# A nanobody against an Actinosynnema anti-anti-sigma factor

The surface we are looking at belongs to an anti-anti-sigma factor from Actinosynnema, and consists of a strand, a helix and the loops around them. Our binder is a nanobody, numbered sequentially along its chain. Every structure and outcome here is a model's prediction, and none has been tested at the bench.

Target sequence: MRHHGRTPVVHVAGEVDLVSAPVLRGALDLALEHRPPVLVLDLREVRLLAVAGLAALTGACLRAGELTRLRVVATHHAVLRPLRVTALDRLVEVRPCLGEALAPF

Starting nanobody: QVQLVESGGGLVQTGDSLRLSCAASGRTSSIAVMGWFRQAPGKERELVAAIELSDGSTYYADFAKGRFTISRDNAKNMLYLRMSSLKPEDTAVYYCAAVGMRPDGSSITIKLYWGQGTQVTVSS

The predicted pose of the binder on its target:
């Protein structure tokens, strides 16, 4: 059990675009498979979050439903602005650091 | 942790064929997808073709369909782009890219790696 008792974290670095978004979607699906109470998506090292990446996040929110809280760690405008413009920041819990994203509650 | 080096670019004439190569080294077992991008002067970088390493599934941009073929030599960790019926509008710097996915305990890391690019110039 690779996720035994611990919050799954998906770390992403670089650009999230048409080529990388399917890999991100697959990783999110794998992390959601066992319906954890929280899933953390760490985007601190993402330099571009394109439309395909936003679509992957939207899909993860829909699959998570009310069973899994999706928390996003982001500090760069390259991630924060697309999240705000699309209103995804209303569907996920945006946190400034990994420690806060992993905190209980 | 993955290094990508492109080769095979050059100056060719309209209608010619050219094969680009990309050598991957380092932690190559973590690579899930490889692909080719291109960037012409004054334009944004665009995807040309990609291949998923698990099952060999391929994707081609509309401009590449029927003219370009992506392939991989698993034994040599080489990615190829065979370009035929080249046109002046194919003039660009071509970049090899790789998407790594690595599980580590309760975490999954996804990272995009880029080569330095190889110039392709197609004269009329």
């Amino acid at each position: 059990m690779r996720h035994h008792g611990r919050t799954p974290v998906v770390h992403v670095a670089g650009e999230v675009d048409l080529v990388s978004a399917p890999v991100l979607r697959g990783a999110l699906d794998l992390a959601l498979e066992h319906r954890p109470p929280v899933l953390v998506l760490d985007l601190r090292e993402v330099r571009l979050l394109a439309v395909a990446g936003l679509a992957a996040l939207t899909g993860a929110c829909l699959r998570a439903g009310e069973l899994t809280r999706l928390r996003v760690v982001a500090t760069h405008h390259a991630v924060l602005r697309p999240l705000r413009v699309t209103a995804l920041d209303r569907l996920v819990e945006v946190r400034p650091c990994l420690g806060e994203a992993l905190a209980p509650f | 942790q993955v290094q990508l080096v492109e080769s095979g670019g050059g100056l060719v004439q309209t209608g010619d064929s050219l094969r680009l190569s990309c050598a991957a080294s380092g932690r190559t077992s973590s690579i899930a997808v490889m692909g080719w991008f291109r960037q012409a002067p004054g334009k944004e970088r665009e995807l040309v073709a990609a291949i998923e390493l698990s099952d060999g599934s391929t994707y081609y941009a509309d401009f590449a369909k029927g003219r370009f073929t992506i392939s991989r030599d698993n034994a040599k960790n080489m990615l190829y782009l065979r370009m035929s019926s080249l046109k002046p509008e194919d003039t660009a710097v071509y970049y090899c890219a790789a998407v790594g996915m690595r599980p580590d305990g309760s975490s999954i890391t996804i990272k995009l790696y880029w080569g330095q690019g190889t110039q392709v110039t197609v004269s009329s």

On the target, the strand runs from Val9 to Ala13. A loop carrying Glu15, Asp17, Leu18 and Val19 leads into the helix, which presents Pro22, Val23, Leu24 and Ala27. The model cannot place the starting nanobody reliably, but it serves as the best design so far.

Design 1. We begin in the binder's CDR3 loop with G105S and I108F, where neither original residue has dependable contacts. Given these substitutions, the model expects diminished binding. The placement remains uncertain, so we have no structural explanation.

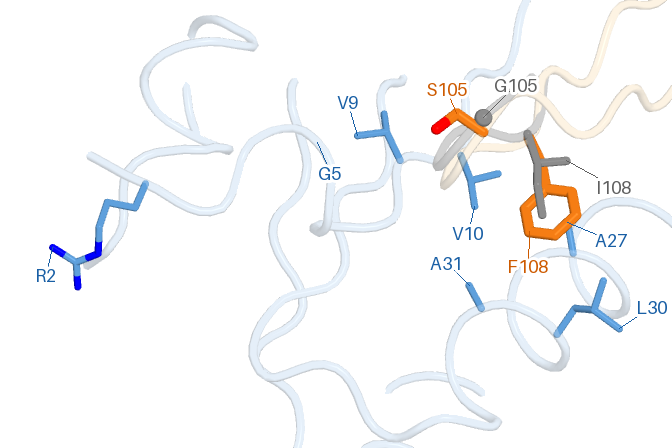
I108F and G105S near target Val9, Val10 and Ala27, with old side chains gray, new ones orange and target residues blue. In every panel, a dashed line is a polar contact in that particular model; a bond that most other predictions lack is treated as absent in the text.

Design 2. Next come S106L, I110Y and K111W, at CDR3 positions with no known partners. Should they be adopted, the target is predicted to be held more weakly. The larger side chains bring no settled pose, and we set them aside.

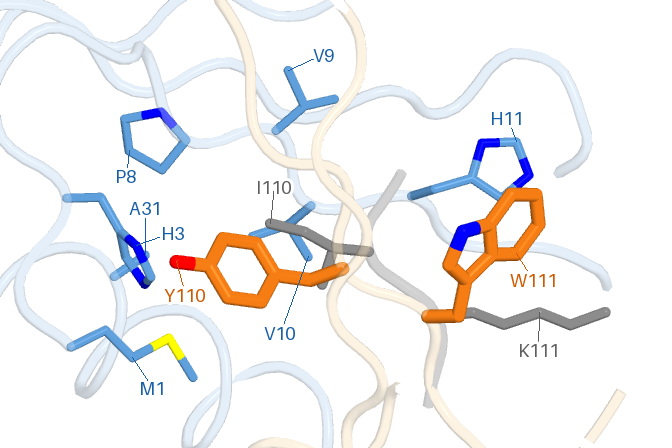
I110Y and K111W near target Pro8, Val9, Val10 and His11, with the old binder laid onto the new pose.

Design 3. M101I, S106D and I108L again change CDR3 residues whose contacts we cannot assign. Their predicted affinity trails that of the best design so far. With the binder still unplaced, we cannot say why.

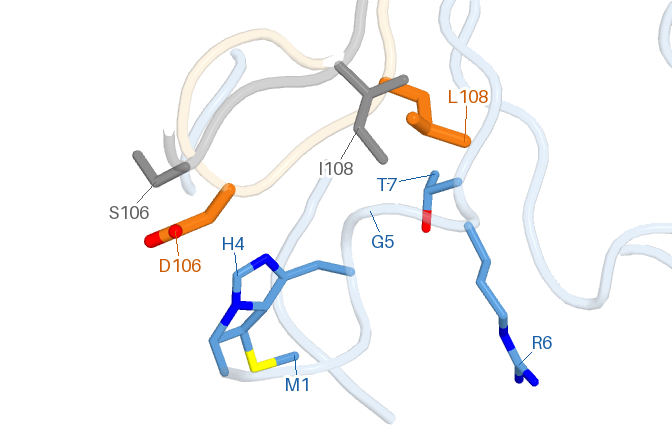
I108L and S106D near target His4, Arg6 and Thr7, with the old binder laid onto the new pose.

Design 4. G105K puts a long, positive side chain on a CDR3 glycine with no established contacts. Given this substitution, the model expects poorer binding. No trustworthy interface emerges for us to interpret.

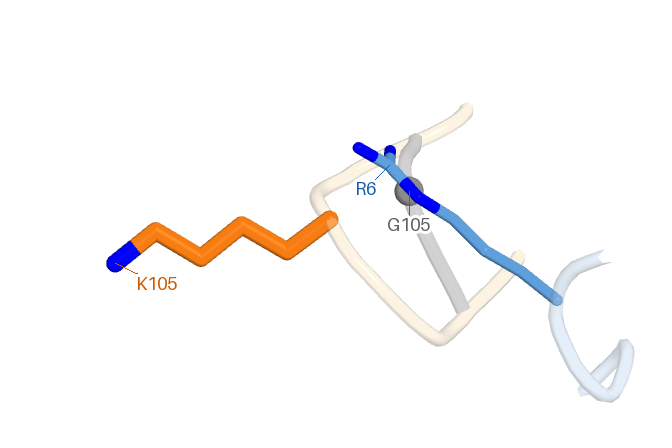
G105K near target Arg6, with the old binder laid onto the new pose.

Design 5. S107Y swaps a small CDR3 serine, also without a known partner, for an aromatic ring. With tyrosine there, the predicted hold on the target is weaker. The pose is still unresolved, and we stay with the starting sequence.

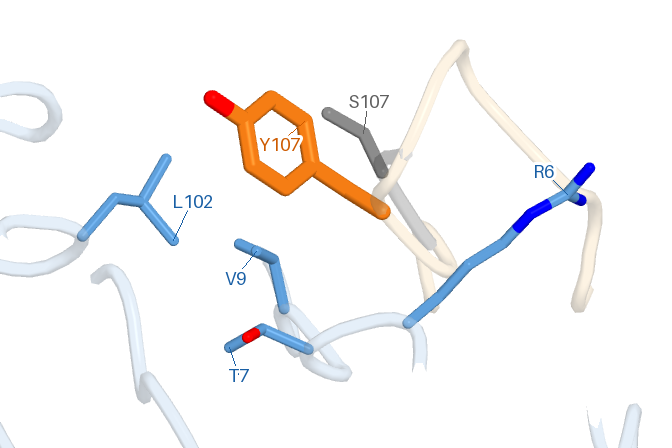
S107Y near target Arg6, Thr7 and Val9, with the old binder laid onto the new pose.

Design 6. L112K trades a leucine late in CDR3, with no assignable contacts, for a positive charge. The predicted affinity far exceeds that of the best design so far, and we carry this substitution forward. Now we have a credible pose, in which the binder's Lys112 forms a salt bridge with the target's Asp17. That pairing probably helps fix the register of CDR3, which lies along the target's strand and shares backbone hydrogen bonds with it.

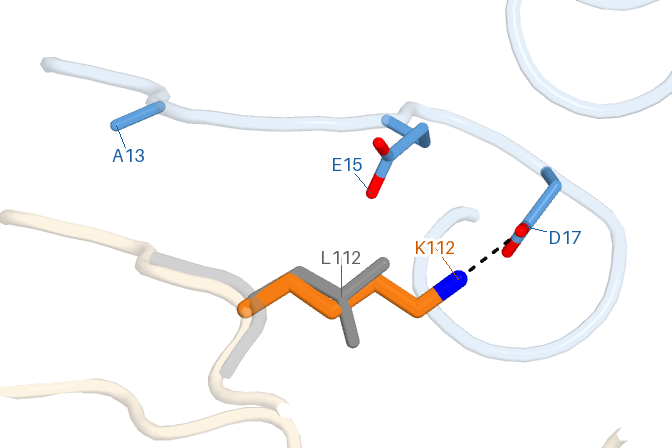
L112K beside target Ala13, Glu15 and Asp17.

Design 7. Now take S106D. The binder's Ser106 rests against the target's Arg6 and makes a backbone hydrogen bond to Val9. Given aspartate, the model expects reduced binding. Both contacts survive and a salt bridge to Arg6 appears, but the binder's Met101 leaves the target's Ala27. Perhaps the new charge pair does not repay that lost hydrophobic contact.

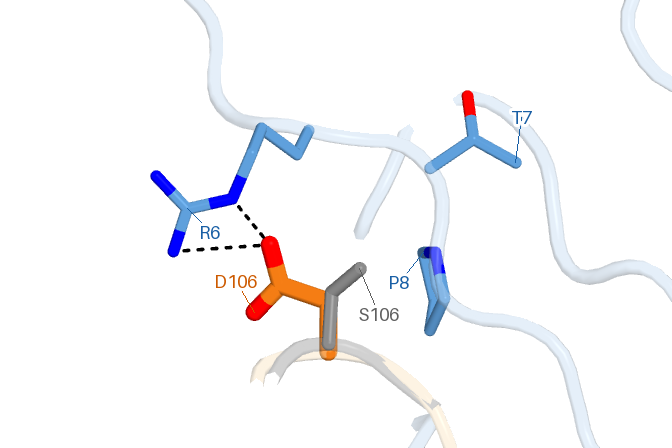
S106D beside target Arg6, Thr7 and Pro8.

Design 8. We move to CDR1 for V33W, where the binder's valine lies against the target's Val19. Should tryptophan be adopted, the target is expected to be held far more weakly. The model can no longer place the binder with confidence, plausibly because there is too little room for so large a ring.

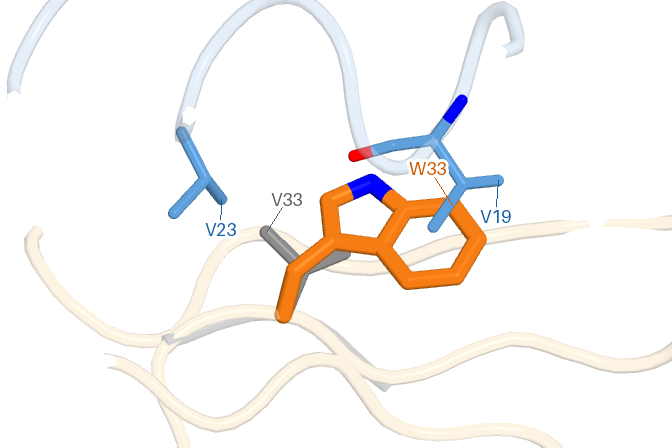
V33W near target Val19 and Val23, with the variant laid onto the earlier design's pose.

Design 9. Back in CDR3, T109W and K111R replace residues that only graze the target's His11 and Ala13, respectively. The predicted affinity exceeds that of the best design so far, so we keep both. The binder's Trp109 lies against His11, while Arg111 covers Ala13 and forms a salt bridge with the target's Glu45. Either the fuller packing or the charge pair could be responsible.

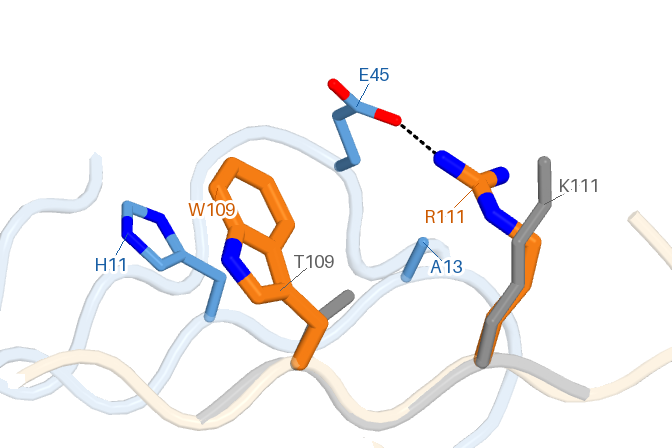
K111R and T109W beside target His11, Ala13 and Glu45.

Design 10. Consider S107T with K112D. The binder's Ser107 brushes the target's Val9 and His11; Lys112 pairs with Asp17 and bonds to Ala13 through the backbone. Given both substitutions, the model expects diminished binding. Thr107 meets Val9, and Asp112 keeps the backbone bond while finding the target's Gly14, Glu15 backbone and Arg47. But the Asp17 bridge is gone, and the binder's Trp114 and Val99 lose the target's Glu15 and Val19, respectively. Reversing the charge beside an acidic loop is the likelier cause, though it is not isolated.

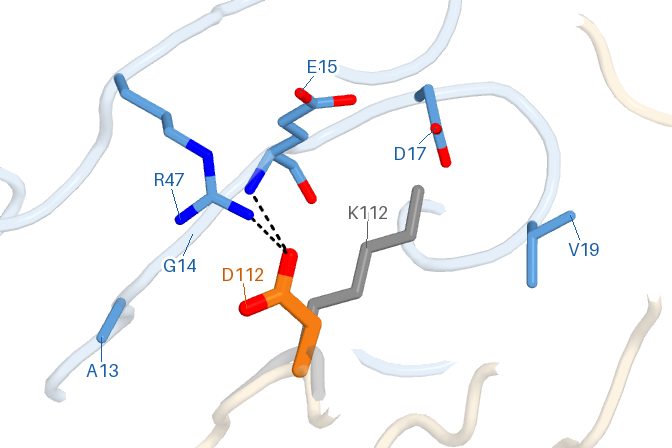
K112D among target Ala13, Glu15, Asp17 and Arg47.

Design 11. Y59M changes a CDR2 tyrosine that leans on the target's Leu18, and R111K changes the arginine that meets Ala13 and Glu45. With both adopted, the target is predicted to be held about equally tightly, so we keep neither. The binder's Met59 scarcely reaches Leu18, and Lys111 retains Ala13 without the salt bridge. The Glu45 pairing therefore seems dispensable.

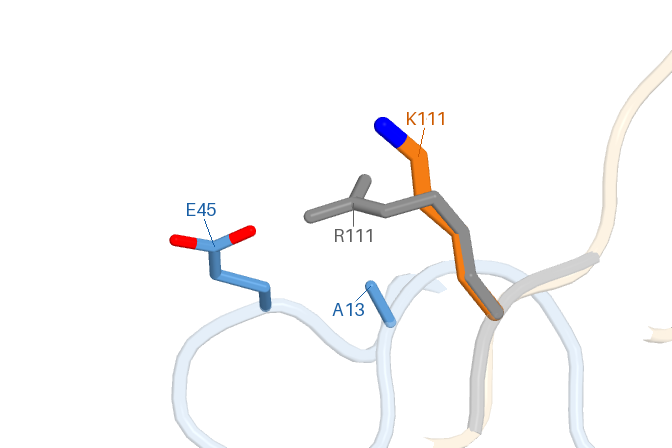
R111K beside target Ala13 and Glu45.

Design 12. Next are S107V and I108Y. The binder's Ser107 skims the target's strand, while Ile108 touches Ala27 and makes backbone hydrogen bonds with Val9 and His11. The predicted affinity roughly equals that of the best design so far, which stands. Val107 settles on Val9, and Tyr108 keeps the backbone bonds and spreads over the target's Val10, Ala27, Leu30 and Ala31. There seems to be room for a ring between strand and helix, without an evident reward.

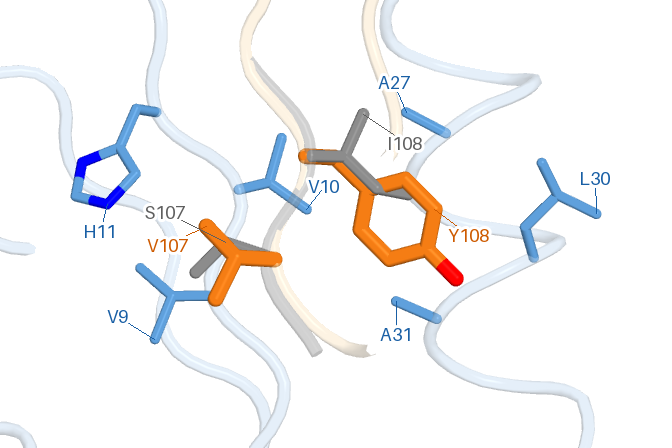
I108Y and S107V among target Val9, Val10, Ala27, Leu30 and Ala31.

Design 13. Here we combine V33A, S107E and W109T. The binder's Val33 now only brushes the target's Val19 and Val23, Ser107 grazes Val9 and His11, and Trp109 covers His11. Given these substitutions, the model expects improved binding, and all are carried forward. Ala33 stays in light contact, and Thr109 gives up most of its contact with His11. Glu107 lies across Val9 and His11 and hydrogen-bonds to the histidine, while the binder's Glu52 gains the target's Pro22. Glutamate may take over from tryptophan at His11, but we cannot divide the credit.

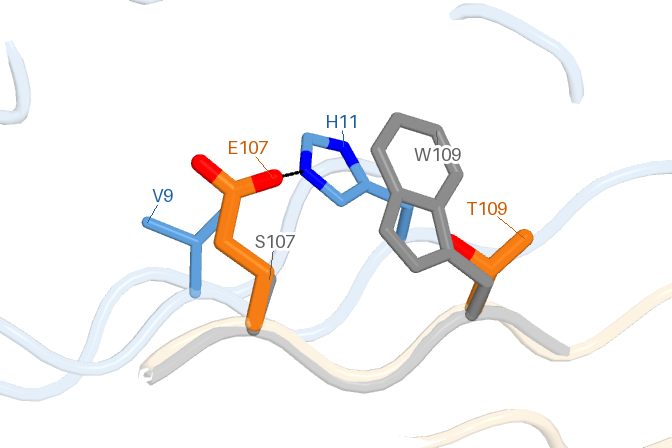
S107E and W109T beside target Val9 and His11.

Design 14. Now come A33F, I108N and K112R. The binder's Ala33 sits lightly by the target's Val19 and Val23, Ile108 contacts Val10 and Ala27, and Lys112 pairs with Asp17. Should these be adopted, the predicted hold is far weaker. Arg112 bridges to both Glu15 and Asp17, and Phe33 presses on Val19, Pro22 and Val23. However, Asn108 keeps only its backbone bonds, and the binder's Leu47 and Glu52 lose the target's Leu18 and Pro22, respectively. Lost hydrophobic contact at 108 and crowding at 33 are both plausible causes.

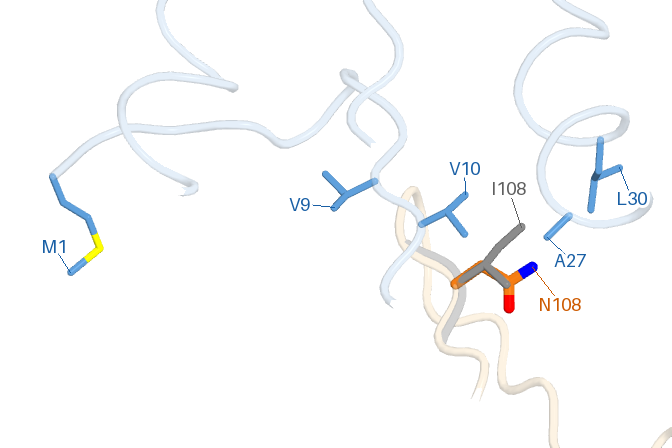
I108N near target Val9, Val10, Ala27 and Leu30.

Design 15. Take Y59N, S106V and I110P. The binder's Tyr59 touches the target's Leu18, and Ser106 meets Arg6 and Val9. Ile110 nestles against Val12, Val23 and Leu24, with backbone bonds to His11 and Ala13. The predicted affinity falls far below that of the best design so far. The pose becomes unreliable, and proline is the natural suspect: it lacks the amide hydrogen used in strand pairing. The other substitutions may contribute too.

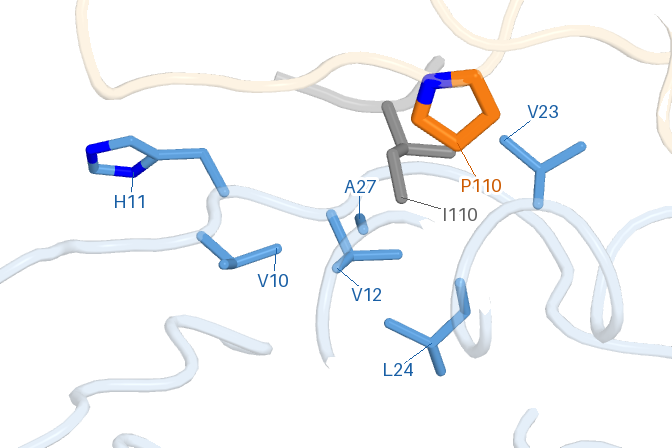
I110P near target His11, Val12, Val23 and Leu24.

Design 16. E52W replaces the CDR2 glutamate that rests on the target's Pro22. Given tryptophan, the model expects essentially unaltered binding, so glutamate stays. The ring contacts the target's Val19 and Pro22 and hydrogen-bonds to the Val19 backbone, and the binder's Ala50 also reaches Val19. The contacts do not explain why this brings no gain.

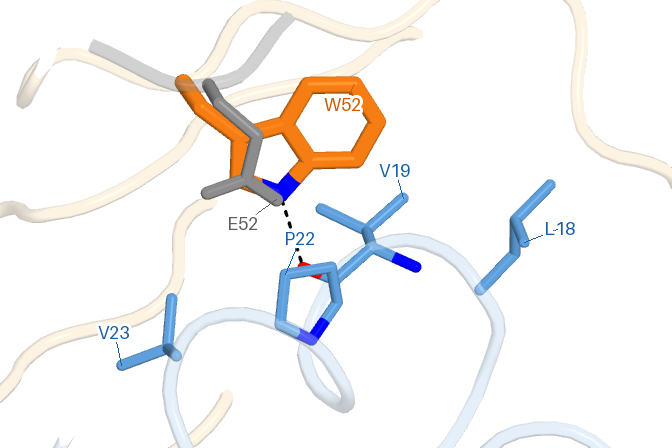
E52W beside target Leu18, Val19, Pro22 and Val23.

Design 17. E52R and S106Y change the binder residues lying on the target's Pro22 and Arg6, respectively. With both adopted, the target is expected to be held about as tightly, and we keep neither. Arg52 hardly reaches Pro22. Tyr106 adds the target's Gly5 to serine's contacts, while the binder's Glu107 slips off Val9. Both positions appear fairly tolerant, although gains and losses could be cancelling.

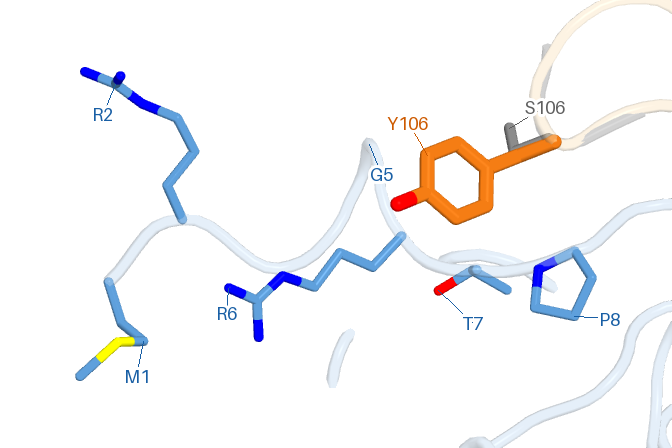
S106Y beside target Gly5, Arg6, Thr7 and Pro8.

Design 18. I108T and R111Y replace the binder's isoleucine against the target's Val10 and Ala27, and its arginine against Ala13 and Glu45. The predicted affinity trails the best design so far by a wide margin. Thr108 retains only its backbone bonds, and Tyr111 makes slight contact with Ala13 and no salt bridge. The binder's Lys112 also loses its backbone bond to Ala13, and its Leu47 leaves the target's Val19. Since Glu45 seemed dispensable earlier, lost packing is the likelier explanation.

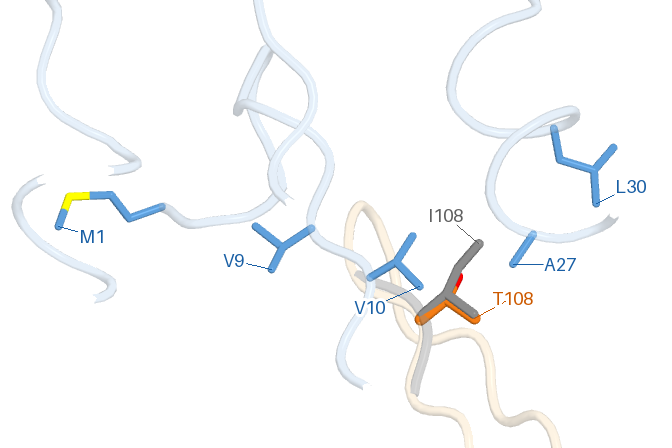
I108T near target Val9, Val10, Ala27 and Leu30.

Design 19. I108S alone changes that same binder isoleucine, with its side chain against the target's Val10 and Ala27. Given serine, the model expects greatly diminished binding. The backbone bonds to Val9 and His11 persist and the binder's Thr109 moves onto His11, but the hydrophobic contacts at 108 vanish. Together with asparagine, threonine and the tolerated tyrosine, this suggests that the position needs substantial nonpolar surface.

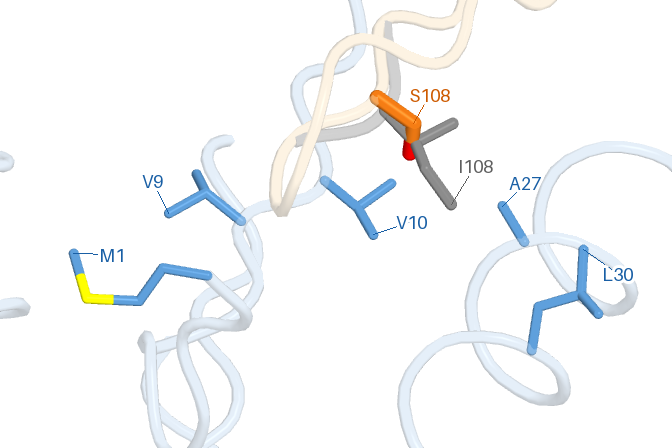
I108S near target Val9, Val10, Ala27 and Leu30.

The best design overall is design 13, which differs from the start by V33A, S107E, K111R and L112K. It has a confidently modelled interface and is predicted to bind far better than the starting nanobody.

Final nanobody: QVQLVESGGGLVQTGDSLRLSCAASGRTSSIAAMGWFRQAPGKERELVAAIELSDGSTYYADFAKGRFTISRDNAKNMLYLRMSSLKPEDTAVYYCAAVGMRPDGSEITIRKYWGQGTQVTVSS

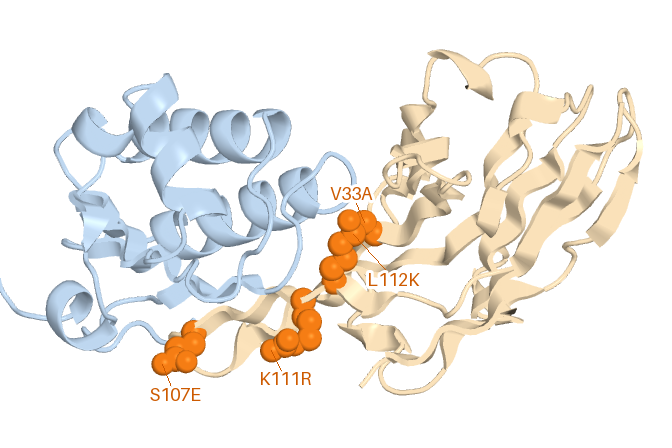
The whole final complex, with the target pale blue, the binder pale orange and side chains that differ from the start as orange spheres.

So what does this target want? The predictions favor a CDR3 that pairs with its strand, through backbone hydrogen bonds from binder positions 106, 108, 110 and 112 to the target's Val9, His11 and Ala13. They favor sizeable hydrophobic side chains at 108 and 110, between strand and helix, and a positive charge at 112 facing the target's Asp17. Lysine there gives the clearest single gain.

Around that core, the favored design has Glu107 at the target's His11, Arg111 over Ala13 and a small residue at 33, though none of these is isolated as a gain. The binder's Phe37, Leu47, Tyr59, Val99 and Met101 cover the target's hydrophobic patch from Leu18 to Ala27, and its Trp114 meets Glu15.

The predictions disfavor small polar residues at 108, bulky rings at 33 and aspartate at 106, and probably also a negative charge at 112 and proline at 110. Extra contacts at the margins, as at 52 and 106, bring no predicted gain here.